User: What chemical problem does this site pose? The target is a phosphonate metabolism protein from Hyphomicrobiales.

Target: MPQRFAIYYAPDIHEALWDRATIWLGRDPARVTFFEGGVAGIERTRLLNLTQSAGRYGFHATIKPPMALAEGQDETQLRAAIADFAASAAPVTLGPLQVADLDGFLALVPKADNPDIEDFAARVVTHFEPFRAPLDSASRSARAANGLSDRQLELLDAYGYPYVLDQFRFHMTLTDRLGPEDRTDLLEAAQIWFGPVLDTPVVLDRLALYHEPESGTPFRHVGEFALKDVPRV

Starting minibinder: NEEERAVLLFQFRELLLAHPKMSREEVIRRFREFVKRNVSSISRREYEELLAEMLDFHERGKEQAKIGDLIN

Predicted starting complex, target first:
């Protein structure tokens, strides 16, 4: 299975939000780390079992979903294109985030709607579409079997992913899908754990390149690209 | 103890994540070697329970790789 690349939002890896998220997930995609001990009253082993998929991706928000590269494209070309895009793109206010239950999994989401978020994500999806290889039929079938609307199936066929454009919802995944008891426990824990860092409004001020070296392996945070007029520290 | 068990299992889970295509037989073999290197004593029942947890984790990881993009 070919390698894949994704264009994500991730906060600066030195910020408190990043630190809290990597401890929660039990993995930092930017470096080799070890995490021990429970988090907000949840035992480490239990949390790892309930964040297995989220931990494989690492903390992020999807802007352009993971894709194999089209023939004639490579990582160097992709990096250069992301840098060019970022240099001319204004940061987008996300505002304060909150913990939310999104149809059975927990994520951080903006407290208030801002159409600029959806507009920015749509620009990225369409701008980078030439880099995307088509989905194979097995991958398409697996995604289609998830109760998608007609519109979402249309987008799946056009972009390889159903939750783009008018179907996009900004979120930063914290857990896998949870049963009712785990959902109650982890919602309380996530509110305790993230609460101190979520009072500070967040800005989409950078893009990150994530790399899946081989299908099913952990993603790595391999590049960061500051948006226009954002200082690099 | 429970904290020591958690640390040990965390390390083996990282190995499984890095090798999602590893066969059941290879998981069993690597888990045996891992326990020999890292655990001075373990009951047969505890060993079998931990191995079952690791095999289940590995199989879930294979399944999640197919559609994980939709949540993440």
């Amino acid at each position: 299975m070919p390698q894949r690349f994704a264009i994500y939002y991730a906060p600066d890896i030195h910020e408190a939000l990043w630190d809290r998220a990597t401890i929660w997930l039990g993995r930092d995609p930017a470096r080799v780390t070890f995490f021990e001990g429970g988090v907000a009253g949840i035992e480490r082993t239990r949390l790892l079992n309930l964040t297995q998929s989220a931990g494989r991706y690492g903390f992020h928000a999807t802007i352009k979903p993971p894709m194999a590269l089209a023939e004639g494209q490579d990582e160097t070309q992709l990096r250069a294109a992301i840098a060019d895009f970022a240099a001319s793109a204004a940061p987008v206010t996300l505002g304060p985030l909150q913990v939310a239950d999104l149809d059975g999994f927990l994520a951080l989401v903006p407290k208030a709607d801002n159409p600029d978020i959806e507009d920015f994500a749509a620009r990225v999806v369409t701008h980078f579409e030439p880099f995307r290889a088509p989905l194979d039929s097995a991958s398409r079938s697996a995604r289609a079997a998830n109760g998608l609307s007609d519109r979402q199936l249309e987008l799946l066929d056009a972009y390889g992913y159903p939750y783009v454009l008018d179907q996009f919802r900004f979120h930063m995944t914290l857990t896998d899908r949870l049963g009712p008891e785990d959902r109650t426990d982890l919602l309380e824990a996530a509110q305790i754990w993230f609460g101190p860092v979520l009072d500070t409004p967040v800005v989409l001020d950078r893009l990150a390149l994530y790399h899946e070296p081989e299908s099913g392996t952990p993603f790595r945070h391999v590049g960061e690209f500051a948006l226009k007029d954002v200082p690099r520290v | 103890n429970e904290e020591e068990r958690a640390v040990l299992l965390f390390q083996f889970r990282e190995l499984l994540l890095a090798h999602p295509k590893m066969s059941r037989e290879e998981v069993i073999r690597r888990f045996r070697e891992f326990v020999k290197r890292n655990v001075s004593s373990i009951s047969r029942r505890e060993y079998e329970e931990l191995l079952a947890e690791m095999l289940d984790f590995h199989e879930r990881g294979k399944e999640q790789a197919k559609i994980g993009d939709l949540i993440n």

Advisor: The site mixes charged, polar and aromatic side chains, many on loops. A binder has to cover the greasy surfaces while replacing the hydrogen bonds that polar groups lose when water is displaced. Structures and outcomes here are computed rather than measured, with each effect drawn from comparing predicted interfaces. The best design so far serves as the baseline.

User: What does E3D+R60D do?

Advisor: Binder E3 has no steady partner, while R60, on helix 3, hydrogen-bonds to target Q52. The pair is less likely to bind, by the model. No reliable pose emerges. Replacing a long cation with a short acid may cost that bond, but the substitutions aren't separated.

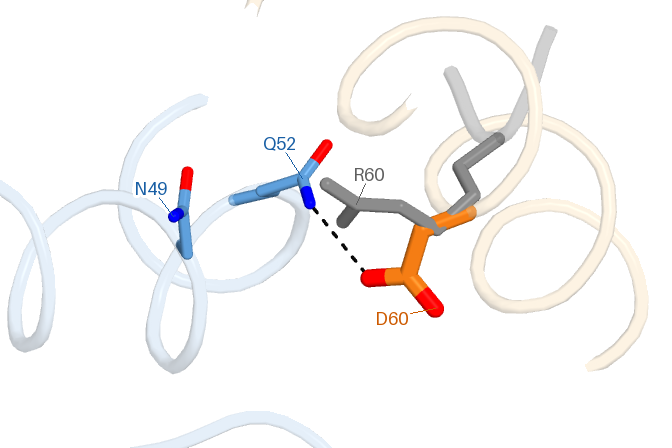
R60D near target N49 and Q52, with the old side chain gray, the new one orange and target residues blue. Here and below, any dashes link polar atoms that lie close in one sampled model; the discussion ignores those that don't recur across predictions.

User: And E2K?

Advisor: Binder E2, on helix 1, sits near the like charge of target E43. Predicted binding is about as likely as before, so the baseline stays. K2 finds no lasting partner, and contacts with target P218 and E214 disappear, perhaps offsetting any relief from repulsion.

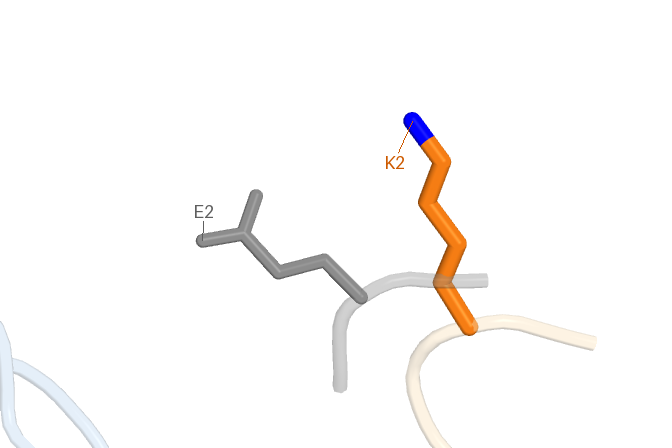
E2K, with the old binder laid onto the new pose and no target residue close enough to draw.

User: What about R60G+L70Q?

Advisor: R60 bonds to target Q52, and binder L70 nestles against target R143, N146, Y161, P162 and Y163. The model finds binding far less likely and cannot place the binder confidently. Glycine may loosen the helix, and polar glutamine may suit that ring-lined patch poorly.

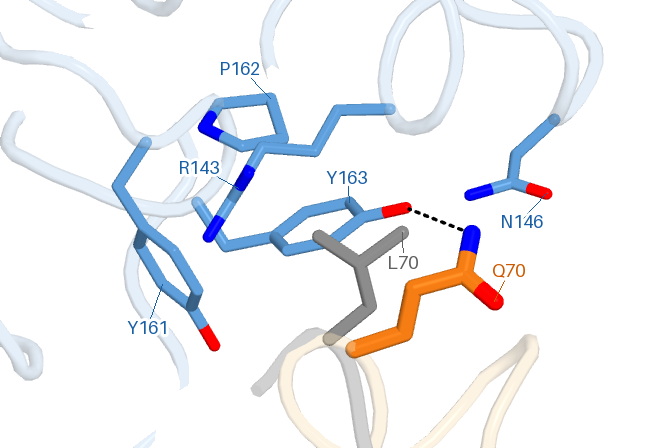
L70Q beside target R143, N146, Y161, P162 and Y163.

User: How does F10M+L70Y fare?

Advisor: Binder F10 lies against target F34 and L48, and L70 occupies the patch around target P162. This design is less likely to bind, by the model. Its placement is uncertain, so contacts can't say whether losing one ring or adding another is responsible.

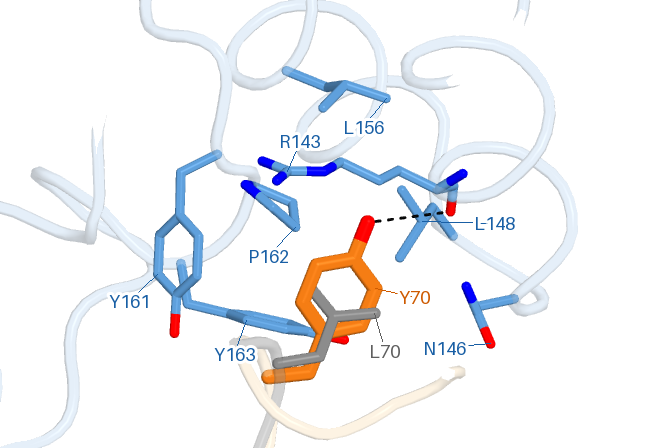
L70Y among target R143, N146, Y161, P162 and Y163.

User: What happens with L17F?

Advisor: L17, on binder helix 1, touches target P218. Binding becomes more likely in the prediction, and L17F enters the baseline. F17 keeps P218, reaches target R27, F34, G55 and R56, and makes a backbone hydrogen bond to R56. The broad ring probably covers surface that leucine cannot, though contacts elsewhere also rearrange.

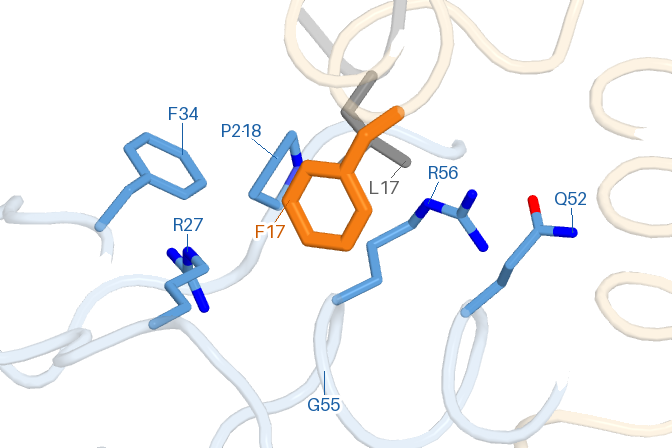
L17F with target R27, F34, G55, R56 and P218.

User: And G68Y+L70F?

Advisor: Binder G68 grazes target S53 and Y57, while L70 meets target R143, N146, P162 and Y163. By the model, the result is far less likely to bind. There is no dependable pose; possibly the rings crowd this stretch, especially where glycine takes so little room.

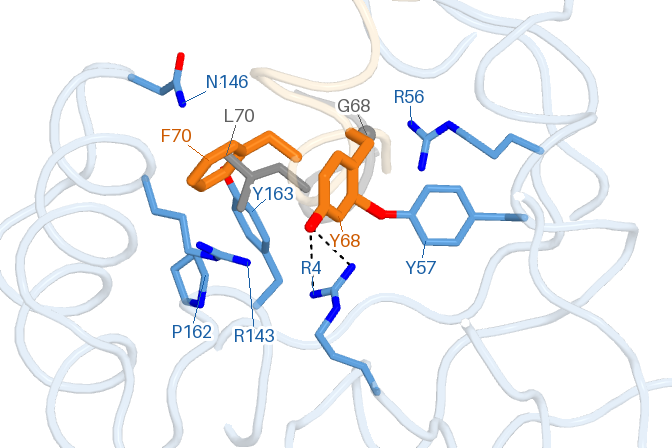
G68Y+L70F near target Y57, R143, N146, P162 and Y163.

User: What does F17D+L70W give?

Advisor: F17 spans target R27, F34, G55, R56 and P218, and L70 sits by target P162. The computed likelihood of binding drops sharply. W70 still covers leucine's patch and adds target Y161, but D17 only skims the surface. Losing F17's packing is a plausible cause, though tryptophan may contribute.

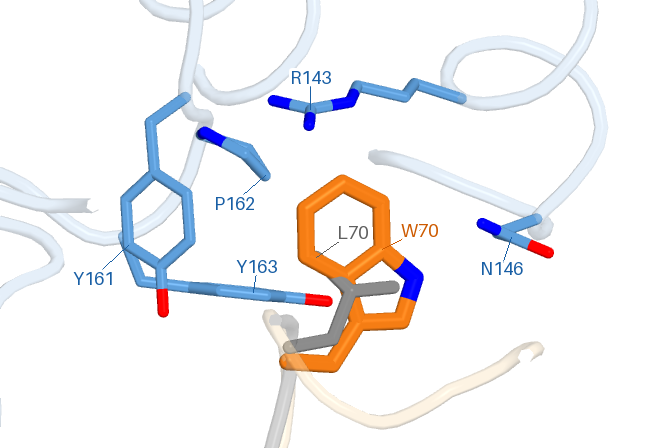
L70W against target R143, N146, Y161, P162 and Y163.

User: How about A18M?

Advisor: A18, in a binder loop, rests on target P218. The model rates binding about equally likely, so alanine stays. M18 touches the same proline, suggesting that its extra length finds nothing useful.

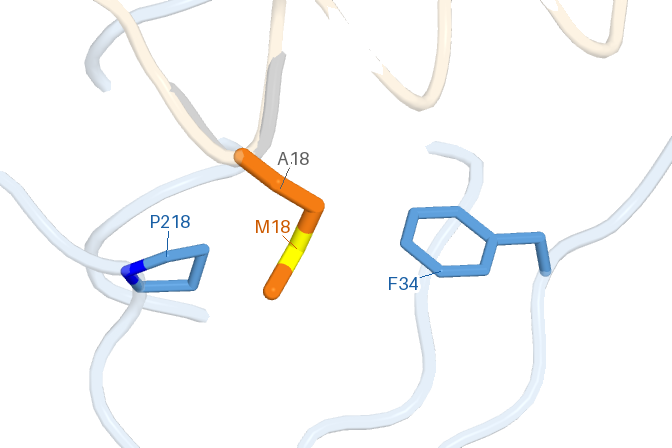
A18M near target F34 and P218.

User: And G61K?

Advisor: G61, on binder helix 3, brushes target Q52. With lysine, the design is far less likely to bind, by the model. No trustworthy pose results. This substitution stands alone, so the position matters, perhaps because a long, charged side chain cannot fit where the helix approaches the target.

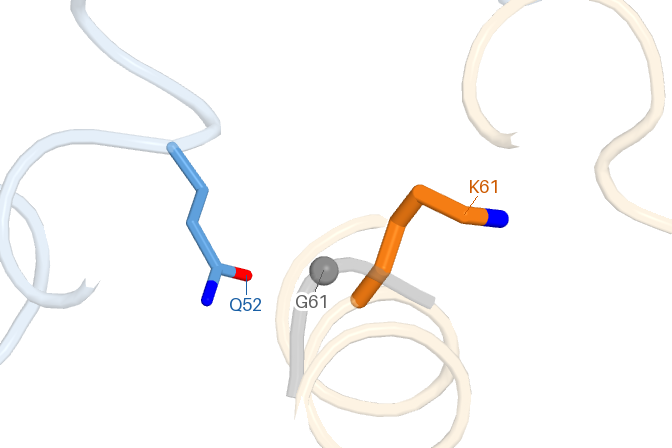
G61K beside target Q52.

User: What comes of F17L+R60W?

Advisor: F17 covers the surface around target R27 and F34, while R60 now touches target N49 and bonds to its backbone. Predicted binding is much less likely, with no settled pose. Leucine undoes the earlier gain, and rigid tryptophan may be a poor substitute for arginine's flexible hydrogen-bond donor.

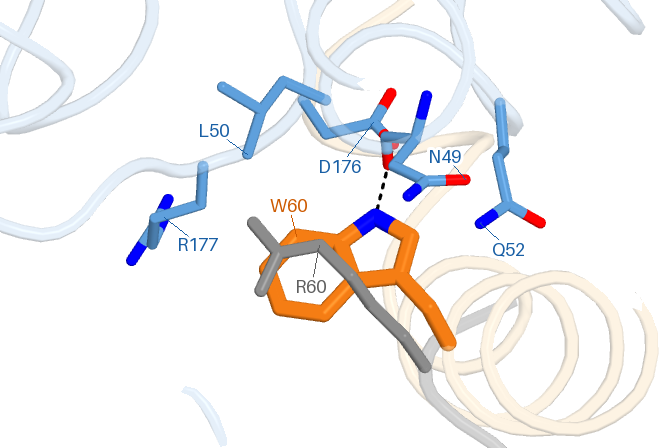
R60W with target N49, L50, Q52, D176 and R177.

User: What about A18G+K21Y?

Advisor: In the binder loop, A18 contacts target P218 and K21 hydrogen-bonds to target S215. This pair is more likely to bind, by the model, and becomes the baseline. Y21 lies against target S215 and G216, and G18 makes only glancing contacts. Binder F17 trades target R56 and P218 for L48, T51 and Q52, so a more flexible loop may let the ring resettle.

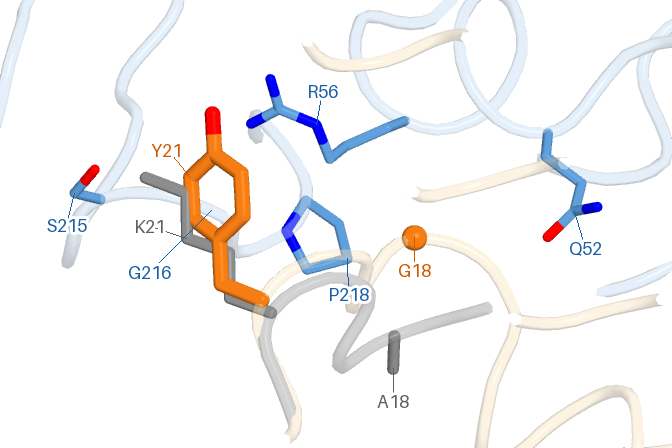
A18G+K21Y near target Q52, R56, S215, G216 and P218, with the old binder laid onto the new pose.

User: And E14A+Y21K?

Advisor: Binder E14 touches target F34 close to the like-charged E36, and Y21 leans on target S215 and G216. The model makes binding more likely, and both substitutions carry forward. A14 keeps F34, while K21 keeps tyrosine's partners and regains the S215 hydrogen bond. Less repulsion, the restored bond or both could explain it.

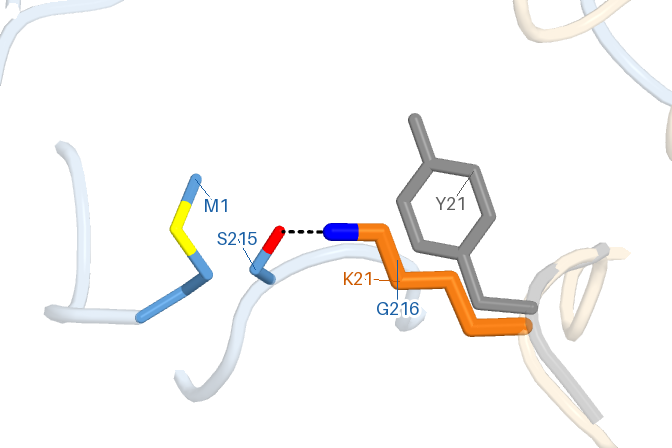
Y21K beside target M1, S215 and G216.

User: How does the F12H+I67Y trial go?

Advisor: Binder F12 has no consistent target contact, and I67 rests against target R177. Binding is far less likely, according to the model. H12 stays unengaged and Y67 adds target N146, but helix 1 loses contacts with target R44, T45 and L48. The larger ring might shift the binder, though its effect isn't isolated.

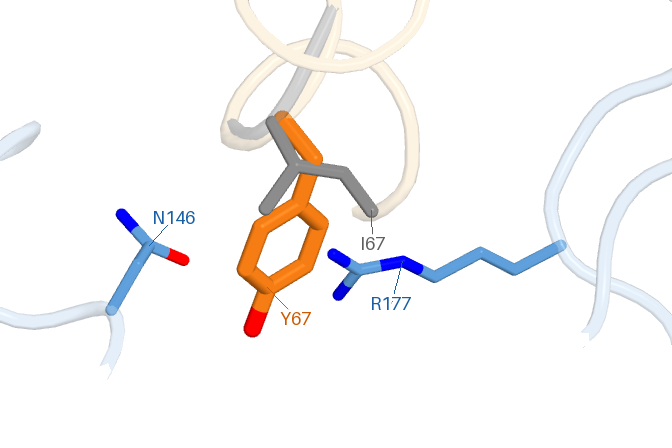
I67Y with target N146 and R177.

User: What does H19I+F57Y+R60Y+I67T do?

Advisor: H19 touches target P218, F57 meets target L48, N49 and Q52, R60 lies on target N49, and I67 on target R177. The combination is far less likely to bind, by the model. I19 makes a backbone bond with target G216 and Y60 keeps N49, but Y57 loses L48 and T67 loses R177. Thinner packing along helix 3 may be part of the cost.

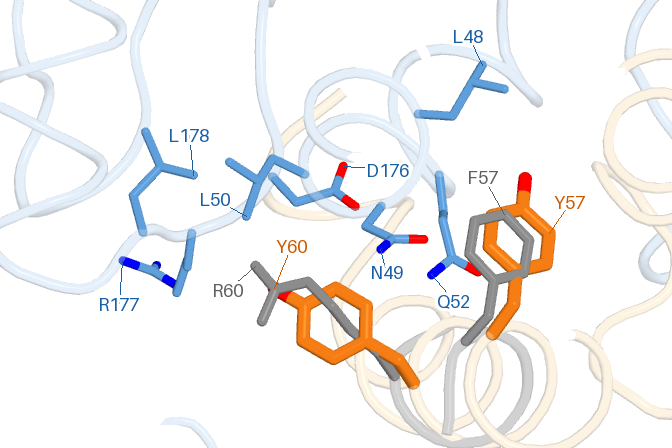
F57Y+R60Y near target L48, N49, Q52 and R177.

User: And R60L+G61N+D69S+L70T?

Advisor: R60 touches target N49, G61 skims target Q52, and L70 fills the patch by target P162. Binder D69 forms salt bridges with target R4 and R143 and hydrogen bonds with Y57 and Y161. Modelled binding becomes far less likely, and no pose is convincing. Serine cannot replace the acid's charge, but the other substitutions may share the blame.

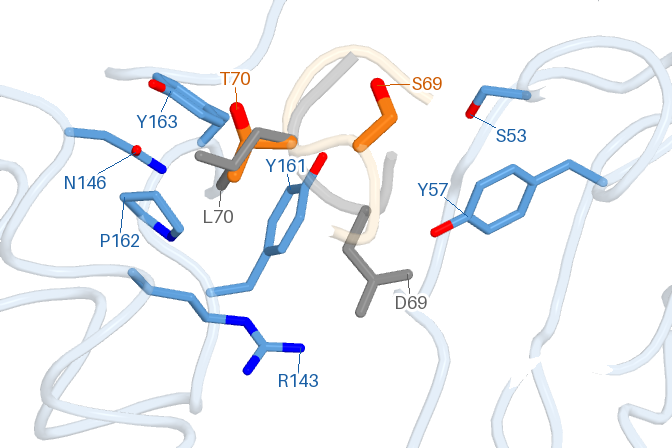
D69S+L70T among target Y57, R143, N146, Y161, P162 and Y163.

User: What about R13E+F17L+F57W+I67E?

Advisor: R13 meets target T45, and F17 covers target R27, F34, L48, T51, Q52 and G55. F57 contacts target L48, N49 and Q52, and I67 target R177. The prediction is a design far less likely to bind. E13 keeps T45 and E67 gains a salt bridge to R177, but L17 retains only R27 and F34, and W57 loses L48. The lost packing may outweigh the new charge pair.

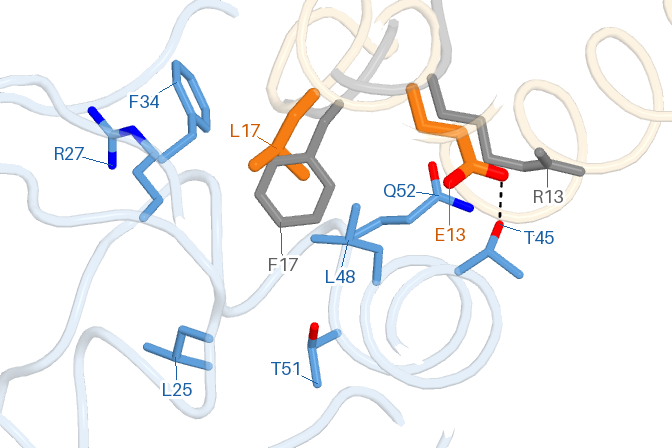
R13E+F17L with target R27, F34, T45, L48, T51 and Q52.

User: And F12H+L16E+V27F+R30K?

Advisor: Binder F12 and L16 on helix 1, and V27 and R30 on helix 2, all lack steady target contacts. Together the substitutions make binding more likely, by the model, and all are kept. The pose shifts: H12 settles against target F34 and L48, E16 grazes the target, and F27 and K30 remain unengaged. Binder R5 pairs with target E36 and binder L8 reaches target F34 and E36, while binder F10 loses its contacts. Reseating helix 1 may explain the gain. No single substitution earns the credit, and F12H fares poorly alongside I67Y.

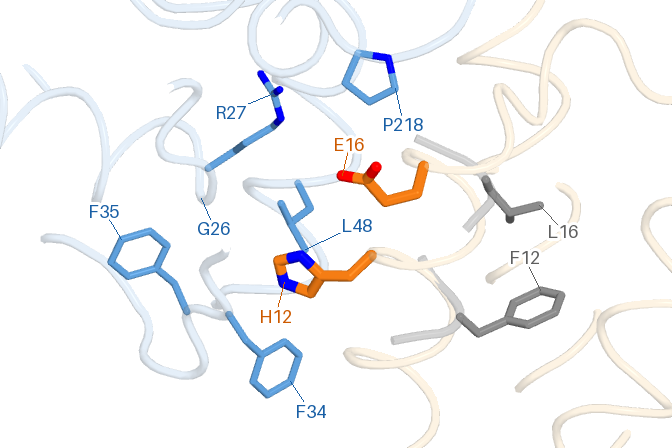
F12H+L16E near target R27, F34, L48 and P218, with the old binder laid onto the new pose.

User: Which design is best overall?

Advisor: That one, which is far more likely to bind than the start, by the model. It carries F12H+E14A+L16E+L17F+A18G+V27F+R30K.

Final design: NEEERAVLLFQHRALEFGHPKMSREEFIRKFREFVKRNVSSISRREYEELLAEMLDFHERGKEQAKIGDLIN

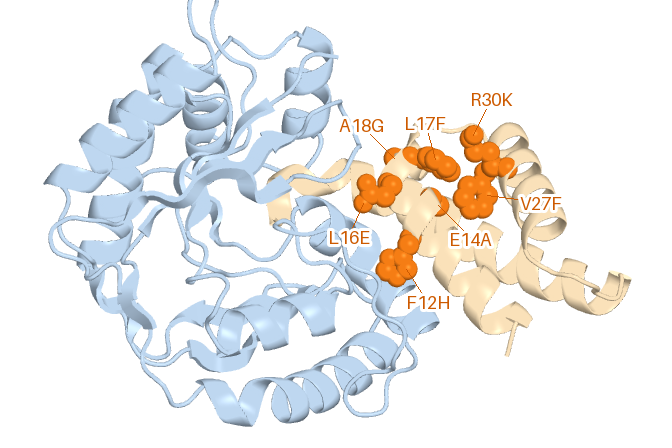
The final complex, with the target pale blue, the binder pale orange and side chains that differ from the start as orange spheres.

User: What does this target want from a binder?

Advisor: The predictions favor keeping helix 3 and the tail as they are. That means an acid at binder 69 for target R4 and R143, leucine at 70 for the patch around target P162, and hydrophobic I67 and I71 against target R177 and F105, respectively. The backbone of binder I71 and N72 bonds to target H171, T173, H60 and T62. Aromatic F57 and long, cationic R60 engage target N49 and its neighbors.

On helix 1, they favor nonpolar or ring side chains facing target F34 and L48, supplied by binder L8, L9 and H12, and a cation, R5, near target E36. Phenylalanine at binder 17 helps on its own, although it isn't a main contact in the shifted final pose. In the loop, binder K21 suits target E214 and S215.

They disfavor lysine in place of binder G61 and, less certainly, an acid near target E36. Every trial replacing binder F17, F57, R60, I67, G68, D69 or L70 also lowers the predicted likelihood of binding, but those substitutions come in combinations, so their individual costs remain unknown.